# Mutating an antibody Fv against Mediator subunit 20

The target was Mediator of RNA polymerase II transcription subunit 20 (mdt-20) from Caenorhabditis briggsae.

Target sequence: MGVSWVFEAEQTAKSVERILEGIGAELMGQFQVDVIPYNPATPSTDYATNIVMHHSKCPQSTFSICPKTDFRVSPKAVCDRGFDLILGKLAGGLVIDNAGKIEINGNEYNIHSDWTVRVGTATQGTTVKGVVVEVEYDPTVIIVQCREMMAEFIKQVFNKYHETQPEIFKITEKPERYSTLDTMWQYLQIAAKLRKKT

Starting Fv: VH: EVQLVQSGAEVKKPGATVKISCKVSGYTFTEYYMNWVQQAPGKGLEWMGWVQPRDGKTYYAEKFQGRVTITADTSTDTAYMELSSLRSEDTAVYYCARDRYYFSDWFDPWGQGTTVTVSS VL: DIQMTQSPSSLSASVGDRVTITCKASQSISSYVDWYQQKPGKAPKLLIYAASSLQSGVPSRFSGSGSGTDFTFTISSLQPEDIATYYCQQSQDTPWTFGGGTKVEIK

Predicted complex (target, then binder):
């Protein structure tokens, strides 16, 4: 697990994959990410939204975020998969919004062993909401060691999107270590915007 | 306590522009969308558009496209709705209404409303 | 655009009566319907969200049900303070659209 830069692509998933194949990317298999809202059973005006997420790269984990504007102050946790069932059984607590779920399904590619690129189509129910690309640099978990190189990679491969730098890359105060929750935060931000698109 | 406080009533002539403010308090302005809703006298509610204060992006209902401008000022926690080329049928009460950025799209709370009267 | 057809446009009932208001969506909106109460001269107030979830502080005589295209709002025992116009709203997709409203009066 390394540092990831997740962005929305304007092209179709097929078009993005054709670019990757053209530079010799090796297809490694499929991936899935889902983003599932939970609402309080009896909300007040100030209730916190709880977002539960999964990434197929971490098949034993459930990610939970109550998102604020700033990632660092957002309550968050990594749990085992049993957490999903516990949430569904909390009487008077949280109710799943299954219809509001965003699913991102697609293919994973490897480039020169160090780079993993995931290209997925985001859907809500049967409605296509957009195309999501995750670029992962595997060798480090330190953002400042790789963020400029990742921008150059994205520019060279796609000839655009290198200006879509995630907000977590712009922090002047460096995070301790990059973790999978940082990746899931990026997916959450994109899913929230795609949910509002028509 | 979450509050949305709108600017006062306005009387305008046809062809003029009106700009209504909606000042928020009691929550983080960048964590929610701000919407504007028109209610003509004796009529129902009609959504005009929204602004996302986080990045300033907007979306306008087709009926108002070209005449409405919705903005947000994060330094003062205030949203604005500007309606140009006013006509008599724009006489209405205008509401700001908050919805959540993350997946919850109902309007809560609403501002108190601003009456705009367009007359010769 | 998703059209919301609300009926009736007005009704008159006695205190204690059961009142039922319906909304029909032009396409499936899952459970993404919300209900608002607007008293004369006041802003709308959220009563019910996601078809059936009651907002905090709202009396239990108010309820909602339905999914897909057909939705129902009910006042189990009408009270004098319930004189208002009621609106449904779909929150499935932009543009957000409202029903035409139902004016509720006491006989």
């Amino acid at each position: 697990m390394g540092v990831s830069w997740v962005f929305e692509a304007e092209q179709t998933a097929k078009s993005v994959e054709r670019i990757l194949e053209g530079i010799g990317a090796e297809l490694m298999g499929q991936f899935q990410v889902d983003v599932i809202p939970y609402n309080p059973a009896t909300p007040s005006t100030d209730y916190a939204t709880n977002i539960v997420m999964h990434h197929s790269k971490c098949p034993q984990s459930t990610f939970s975020i109550c998102p604020k504007t700033d990632f660092r102050v957002s309550p968050k946790a990594v749990c085992d998969r049993g957490f999903d069932l516990i949430l569904g059984k909390l009487a008077g607590g949280l109710v799943i919004d299954n219809a509001g779920k965003i699913e991102i399904n697609g293919n994973e590619y490897n480039i020169h062993s160090d780079w993993t690129v995931r290209v997925g189509t985001a859907t809500q129910g049967t409605t296509v909401k957009g195309v999501v690309v995750e670029v992962e640099y595997d060798p480090t978990v330190i953002i400042v060691q790789c963020r400029e190189m990742m921008a150059e990679f994205i520019k060279q491969v796609f000839n655009k999107y290198h200006e879509t730098q995630p907000e977590i890359f712009k922090i002047t105060e460096k995070p301790e270590r990059y973790s999978t929750l940082d990746t899931m935060w990026q997916y959450l931000q994109i899913a929230a915007k795609l949910r509002k698109k028509t | 306590e979450v509050q949305l406080v709108q600017s006062g009533a306005e009387v305008k002539k046809p062809g003029a522009t009106v700009k209504i403010s909606c000042k928020v308090s009691g929550y983080t302005f960048t964590e929610y969308y701000m919407n504007w809703v028109q209610q003509a006298p004796g009529k129902g509610l009609e959504w005009m558009g929204w602004v996302q204060p986080r990045d300033g992006k907007t979306y306008y209902a087709e009926k108002f496209q070209g005449r409405v401008t919705i903005t947000a000022d994060t330094s003062t926690d205030t949203a604005y709705m500007e309606l140009s080329s006013l006509r008599s049928e724009d006489t209405a009460v205008y509401y700001c209404a908050r919805d959540r950025y993350y997946f919850s799209d109902w309007f809560d709370p609403w501002g108190q409303g601003t009456t705009v009267t367009v007359s010769s | 655009d998703i059209q919301m057809t609300q009926s009736p446009s007005s009704l008159s009932a006695s205190v204690g009566d059961r009142v039922t208001i319906t909304c029909k969506a032009s396409q499936s909106i899952s459970s993404y319907v919300d209900w608002y109460q607007q008293k004369p001269g006041k802003a709308p107030k959220l009563l019910i969200y996601a078809a059936s979830s009651l907002q905090s502080g709202v009396p239990s005589r108010f309820s909602g049900s339905g999914s897909g295209t057909d939705f129902t709002f009910t006042i189990s025992s009408l009270q004098p303070e319930d004189i208002a116009t009621y609106y449904c709203q779909q929150s499935q997709d932009t543009p957000w659209t409202f029903g035409g409203g139902t004016k509720v009066e006491i006989k």

All the structures and outcomes described here came from computational predictions assessed at the interface, not from measurements.

## Design 1: H:D105K

The mutation H:D105K reversed the charge of a CDR-H3 aspartate that formed salt bridges with the target's R195 and K196. (H: and L: mark the antibody's heavy and light chains, target residues have no prefix, and each chain is numbered sequentially.)

It was predicted to diminish binding severely, so the starting Fv remained the template, the best design so far. The complex could no longer be modelled reliably. Most likely, a lysine facing these basic residues turned attraction into repulsion.

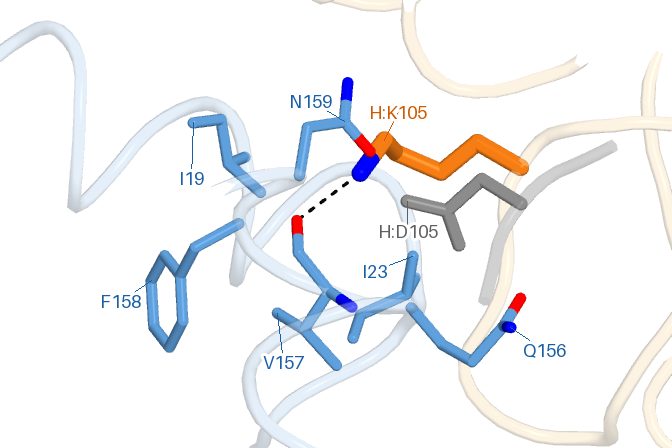
H:D105K with target I19, I23 and Q156 to N159, the earlier binder overlaid on the new pose (old side chain gray, new one orange, target residues blue). These views use one predicted model apiece and draw its polar contacts as dashes; some don't hold up in repeat predictions, and the text doesn't count them.

## Design 2: H:Y33H

In CDR-H1, H:Y33H put a histidine in place of a tyrosine that lay against K196. This was computed to be highly unfavorable and was dropped. No dependable binding mode emerged, but the smaller, more polar ring was probably a poorer surface for the lysine's aliphatic stem.

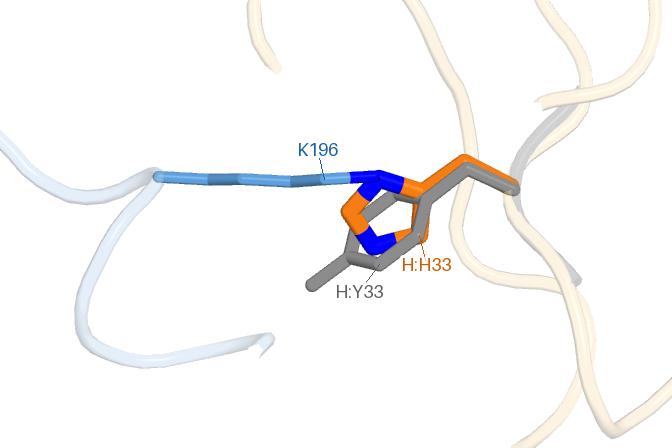
H:Y33H with target K196, the earlier binder overlaid on the new pose.

## Design 3: H:D99S

H:D99S removed a CDR-H3 carboxylate that was also paired with K196. Predicted binding diminished sharply, and the template stood. The Fv's placement became uncertain. Since serine is small and unlikely to clash, the missing charge was the simplest explanation.

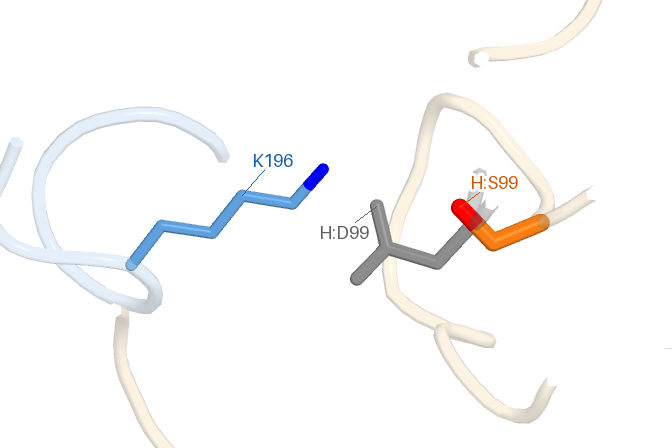
H:D99S with target K196.

## Design 4: L:T94Q

L:T94Q lengthened a CDR-L3 residue that only grazed K196 and T198. The mutation was computed to be strongly unfavorable and was not kept. It gave no trustworthy pose, and the threonine's faint contacts did not explain so large an effect. There may have been little room beside the target's C-terminus.

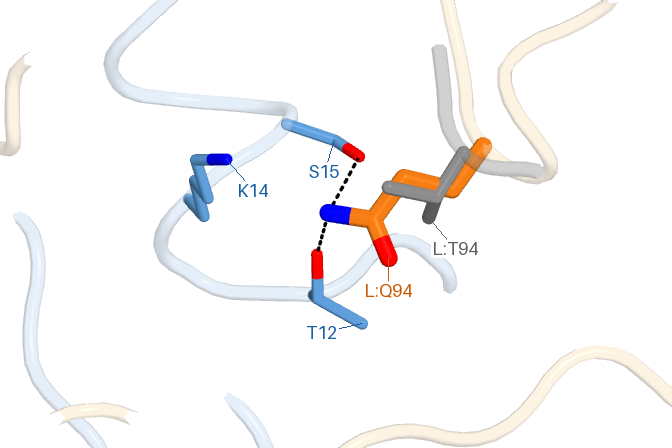
L:T94Q with target T12, K14 and S15, the earlier binder overlaid on the new pose.

## Design 5: L:W96N

Further along CDR-L3, L:W96N replaced a tryptophan in marginal contact with R195 and K196. It was predicted to diminish binding greatly, leaving the template unchanged. Again the docking was unreliable and the direct contacts explained little. This position usually lies where the variable domains meet, so the indole may have supported CDR-H3.

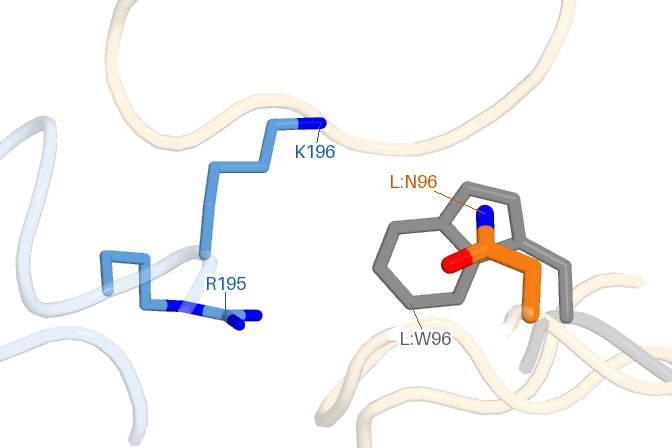
L:W96N with target R195 and K196.

## Design 6: H:K57D

H:K57D reversed a charge in CDR-H2, where the antibody's lysine sat close to the target's K193. The mutation was predicted to boost binding, and this design became the template.

H:D57 formed a salt bridge with K193, and exchanging repulsion for attraction was the likely source of the gain. Elsewhere, H:W50 settled against K196 and hydrogen-bonded to its backbone, while L:T94 bonded to the backbone of T198. H:V2 left T45, and H:E31 lost its contacts with K68 and the T69 backbone.

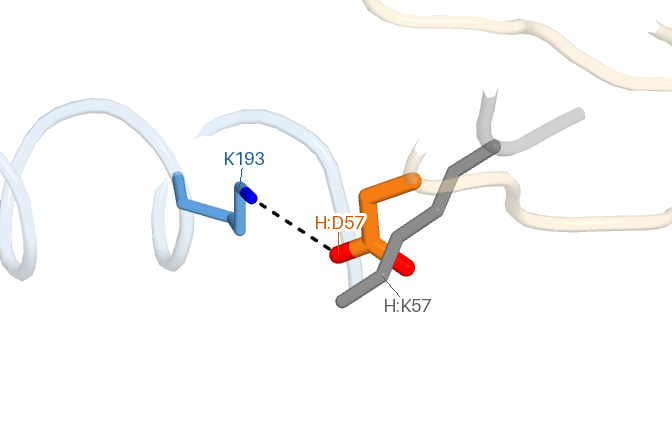
H:K57D with target K193.

## Design 7: H:Y102T and L:Y49I

H:Y102T shortened a CDR-H3 tyrosine that rested on P67, L188 and A192 and hydrogen-bonded to Q189. With it came L:Y49I, at a framework position just brushing P43. Together they were computed to be about neutral, and neither was adopted.

H:T102 made only glancing contact with T49, P67 and K196, whereas L:I49 sat against P43 and S44. H:R54 gained a hydrogen bond to T69 and a salt bridge with E167, and H:R100 a hydrogen bond to Y47. Either the gains offset the lost ring, or that ring contributed less than its contacts suggested.

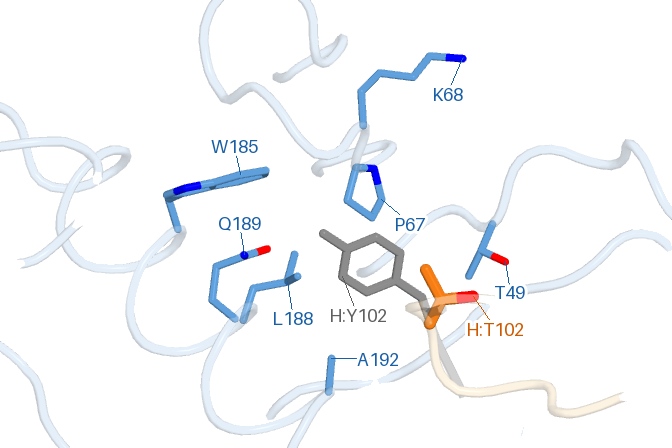
H:Y102T with target T49, P67, L188, Q189 and A192.

## Design 8: H:Y101S

H:Y101S removed the neighboring CDR-H3 ring, which skimmed Q189, A192 and K196. Predicted binding was essentially unchanged, and so was the template. The serine stayed loosely near A192 and K196. H:E31 recovered its earlier contacts and H:W50 reached K193, while H:R54 stopped packing against T69. The tyrosine's ring appeared dispensable.

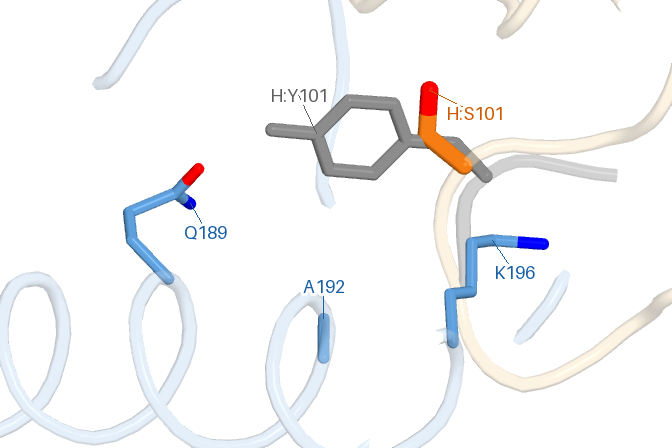
H:Y101S with target Q189, A192 and K196.

## Design 9: H:D57E and H:Y101A

H:D57E extended the acid paired with K193, and H:Y101A trimmed the same lightly engaged tyrosine to a methyl group. The computed effect was neither favorable nor unfavorable, so design 6 remained the template.

H:E57 bridged to K197 as well as K193, and H:A101 scarcely met the target. The added ion pair brought no evident benefit, perhaps because exposed salt bridges between flexible side chains are worth little.

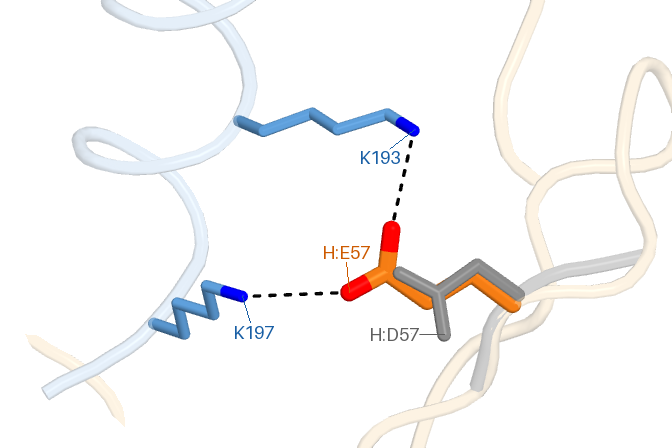
H:D57E with target K193 and K197.

## Design 10: H:E31D and H:Y101P

H:E31D shortened a CDR-H1 acid that touched and hydrogen-bonded to T69, while H:Y101P put proline at the loose contact with Q189, A192 and K196. The pair was computed to be favorable, and both entered the template.

H:D31 kept the same interactions with T69, and H:P101 stayed peripheral. H:S104 gained a hydrogen bond to Y47, and H:R54 lost its packing on T69. These shifts hardly explained the result. Proline may have steadied CDR-H3 in a way serine and alanine could not, but its effect was not separated from that of H:E31D.

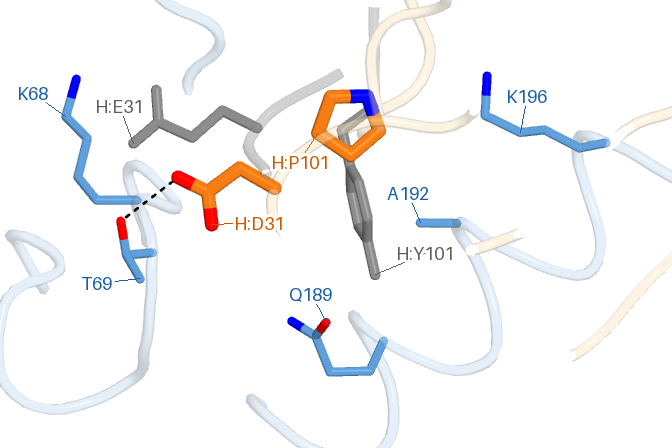
H:E31D and H:Y101P with target K68, T69, Q189, A192 and K196.

## Design 11: H:D99W

H:D99W placed a bulky aromatic where the CDR-H3 aspartate formed its salt bridge with K196. It was predicted to diminish binding drastically and was discarded. No convincing arrangement of the complex remained. Crowding may have contributed, but the similar result with serine pointed to a need for the carboxylate.

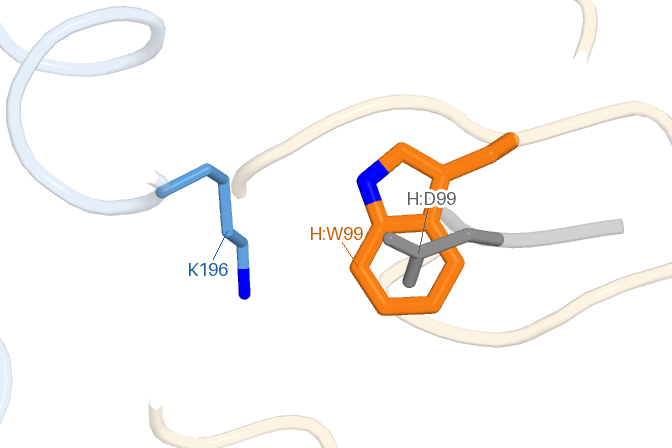
H:D99W with target K196.

## Design 12: H:R100F and H:F103M

H:R100F replaced a CDR-H3 arginine that lay along Y47 and hydrogen-bonded to its backbone. In the same loop, H:F103M changed a phenylalanine seated among V35, P37, I51, I102, A191, A192 and R195. The combination was computed to be unfavorable, and design 10 stayed the template.

H:F100 moved from Y47 to T69, keeping its main-chain bond to K196. H:M103 gained a main-chain bond to R195 but no longer reached P37 or I102, and H:Y102 lifted off L188 and A192. A less well filled hydrophobic pocket, the loosened hold on Y47, or both could have been responsible.

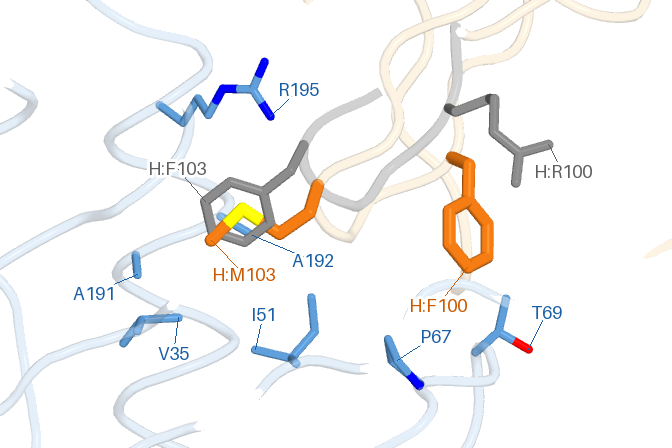
H:R100F and H:F103M with target V35, I51, P67, T69, A191, A192 and R195.

## Design 13: H:F103W and L:Q92F

H:F103W enlarged the aromatic in that pocket, and L:Q92F replaced a CDR-L3 glutamine that bonded to R195 through its main chain. The pair was predicted to boost binding and was carried forward as the template.

H:W103 kept most of the pocket contacts, gave up I102, and added L188 and G100, with a hydrogen bond to the G100 backbone. L:F92 retained the bond to R195, covered A99 and Q124, and made a main-chain bond to Q124. Meanwhile L:Y32 released A99 and G100, and H:S104 lost its bond to Y47. Both new rings plausibly buried more surface, so neither could be credited alone.

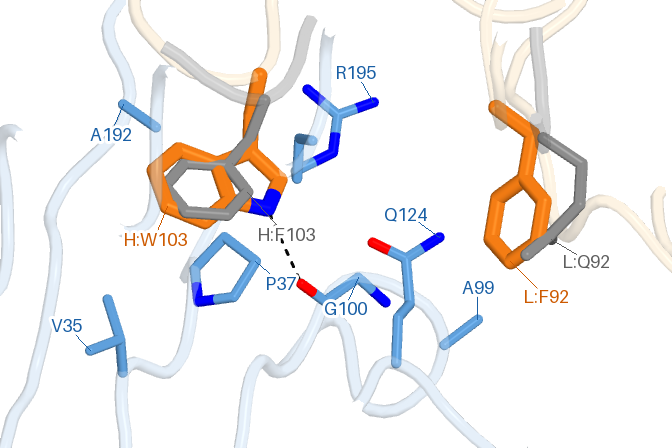
H:F103W and L:Q92F with target V35, P37, A99, G100, Q124, A192 and R195.

## Design 14: H:D57E and L:Y32E

H:D57E lengthened the aspartate that by now bridged K193 and K197. L:Y32E put an acid in place of a CDR-L1 tyrosine that leaned on D97 and hydrogen-bonded to it. This design was predicted to diminish binding and was set aside.

H:E57 kept its salt bridges but approached the target's E8, and L:E32 faced the like charge of D97. L:S30 picked up a hydrogen bond to D97, while L:S91 lost its bond to R195 and H:Y102 left L188. Because H:D57E had been tolerated in design 9, L:Y32E was the likelier cause, although repulsion from E8 may have contributed.

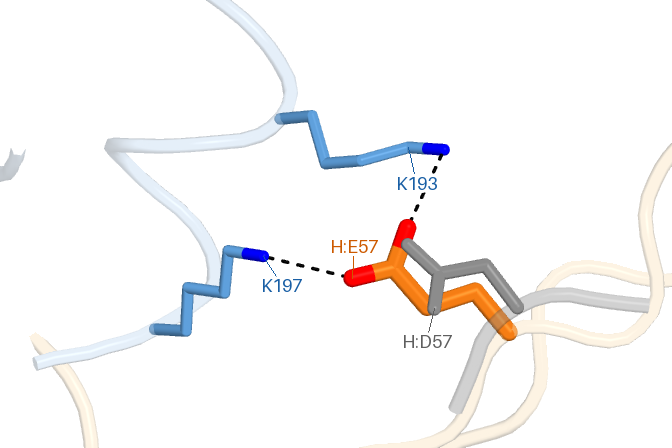
H:D57E with target K193 and K197.

## The best design and what the target favors

Design 13 ranked highest and was computed to be far more favorable than the starting Fv. It carried H:E31D, H:K57D, H:Y101P, H:F103W and L:Q92F.

Final sequence: VH: EVQLVQSGAEVKKPGATVKISCKVSGYTFTDYYMNWVQQAPGKGLEWMGWVQPRDGDTYYAEKFQGRVTITADTSTDTAYMELSSLRSEDTAVYYCARDRPYWSDWFDPWGQGTTVTVSS VL: DIQMTQSPSSLSASVGDRVTITCKASQSISSYVDWYQQKPGKAPKLLIYAASSLQSGVPSRFSGSGSGTDFTFTISSLQPEDIATYYCQQSFDTPWTFGGGTKVEIK

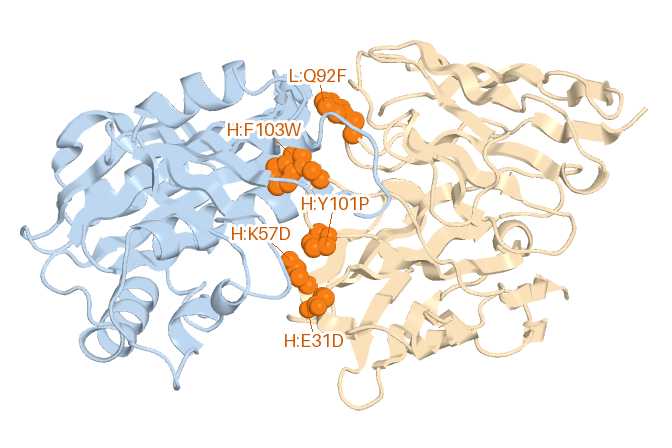
The whole final complex, with the target pale blue, the binder pale orange and side chains that differ from the start as orange spheres.

Above all, the predictions favored acids facing the target's basic C-terminal stretch: H:D99 and H:D105 for K196 and R195, and aspartate or probably glutamate at H:57 for K193. Around K196 they favored keeping the aromatics H:Y33 and L:W96 and the compact L:T94, even where the initial contacts looked slight.

They also favored a large aromatic at H:103 in the pocket lined by V35, P37, I51 and A191, together with a ring at L:92 over A99 and Q124. H:D31 and H:P101 were likewise favored as a pair, though H:101 needed no large side chain.

The changes to avoid, by these predictions, were positive charge near K193, R195 or K196 and loss of the H:99 carboxylate. On the weaker evidence of paired mutations, they also argued against an acid beside D97 and against combining methionine at H:103 with loss of the arginine at H:100.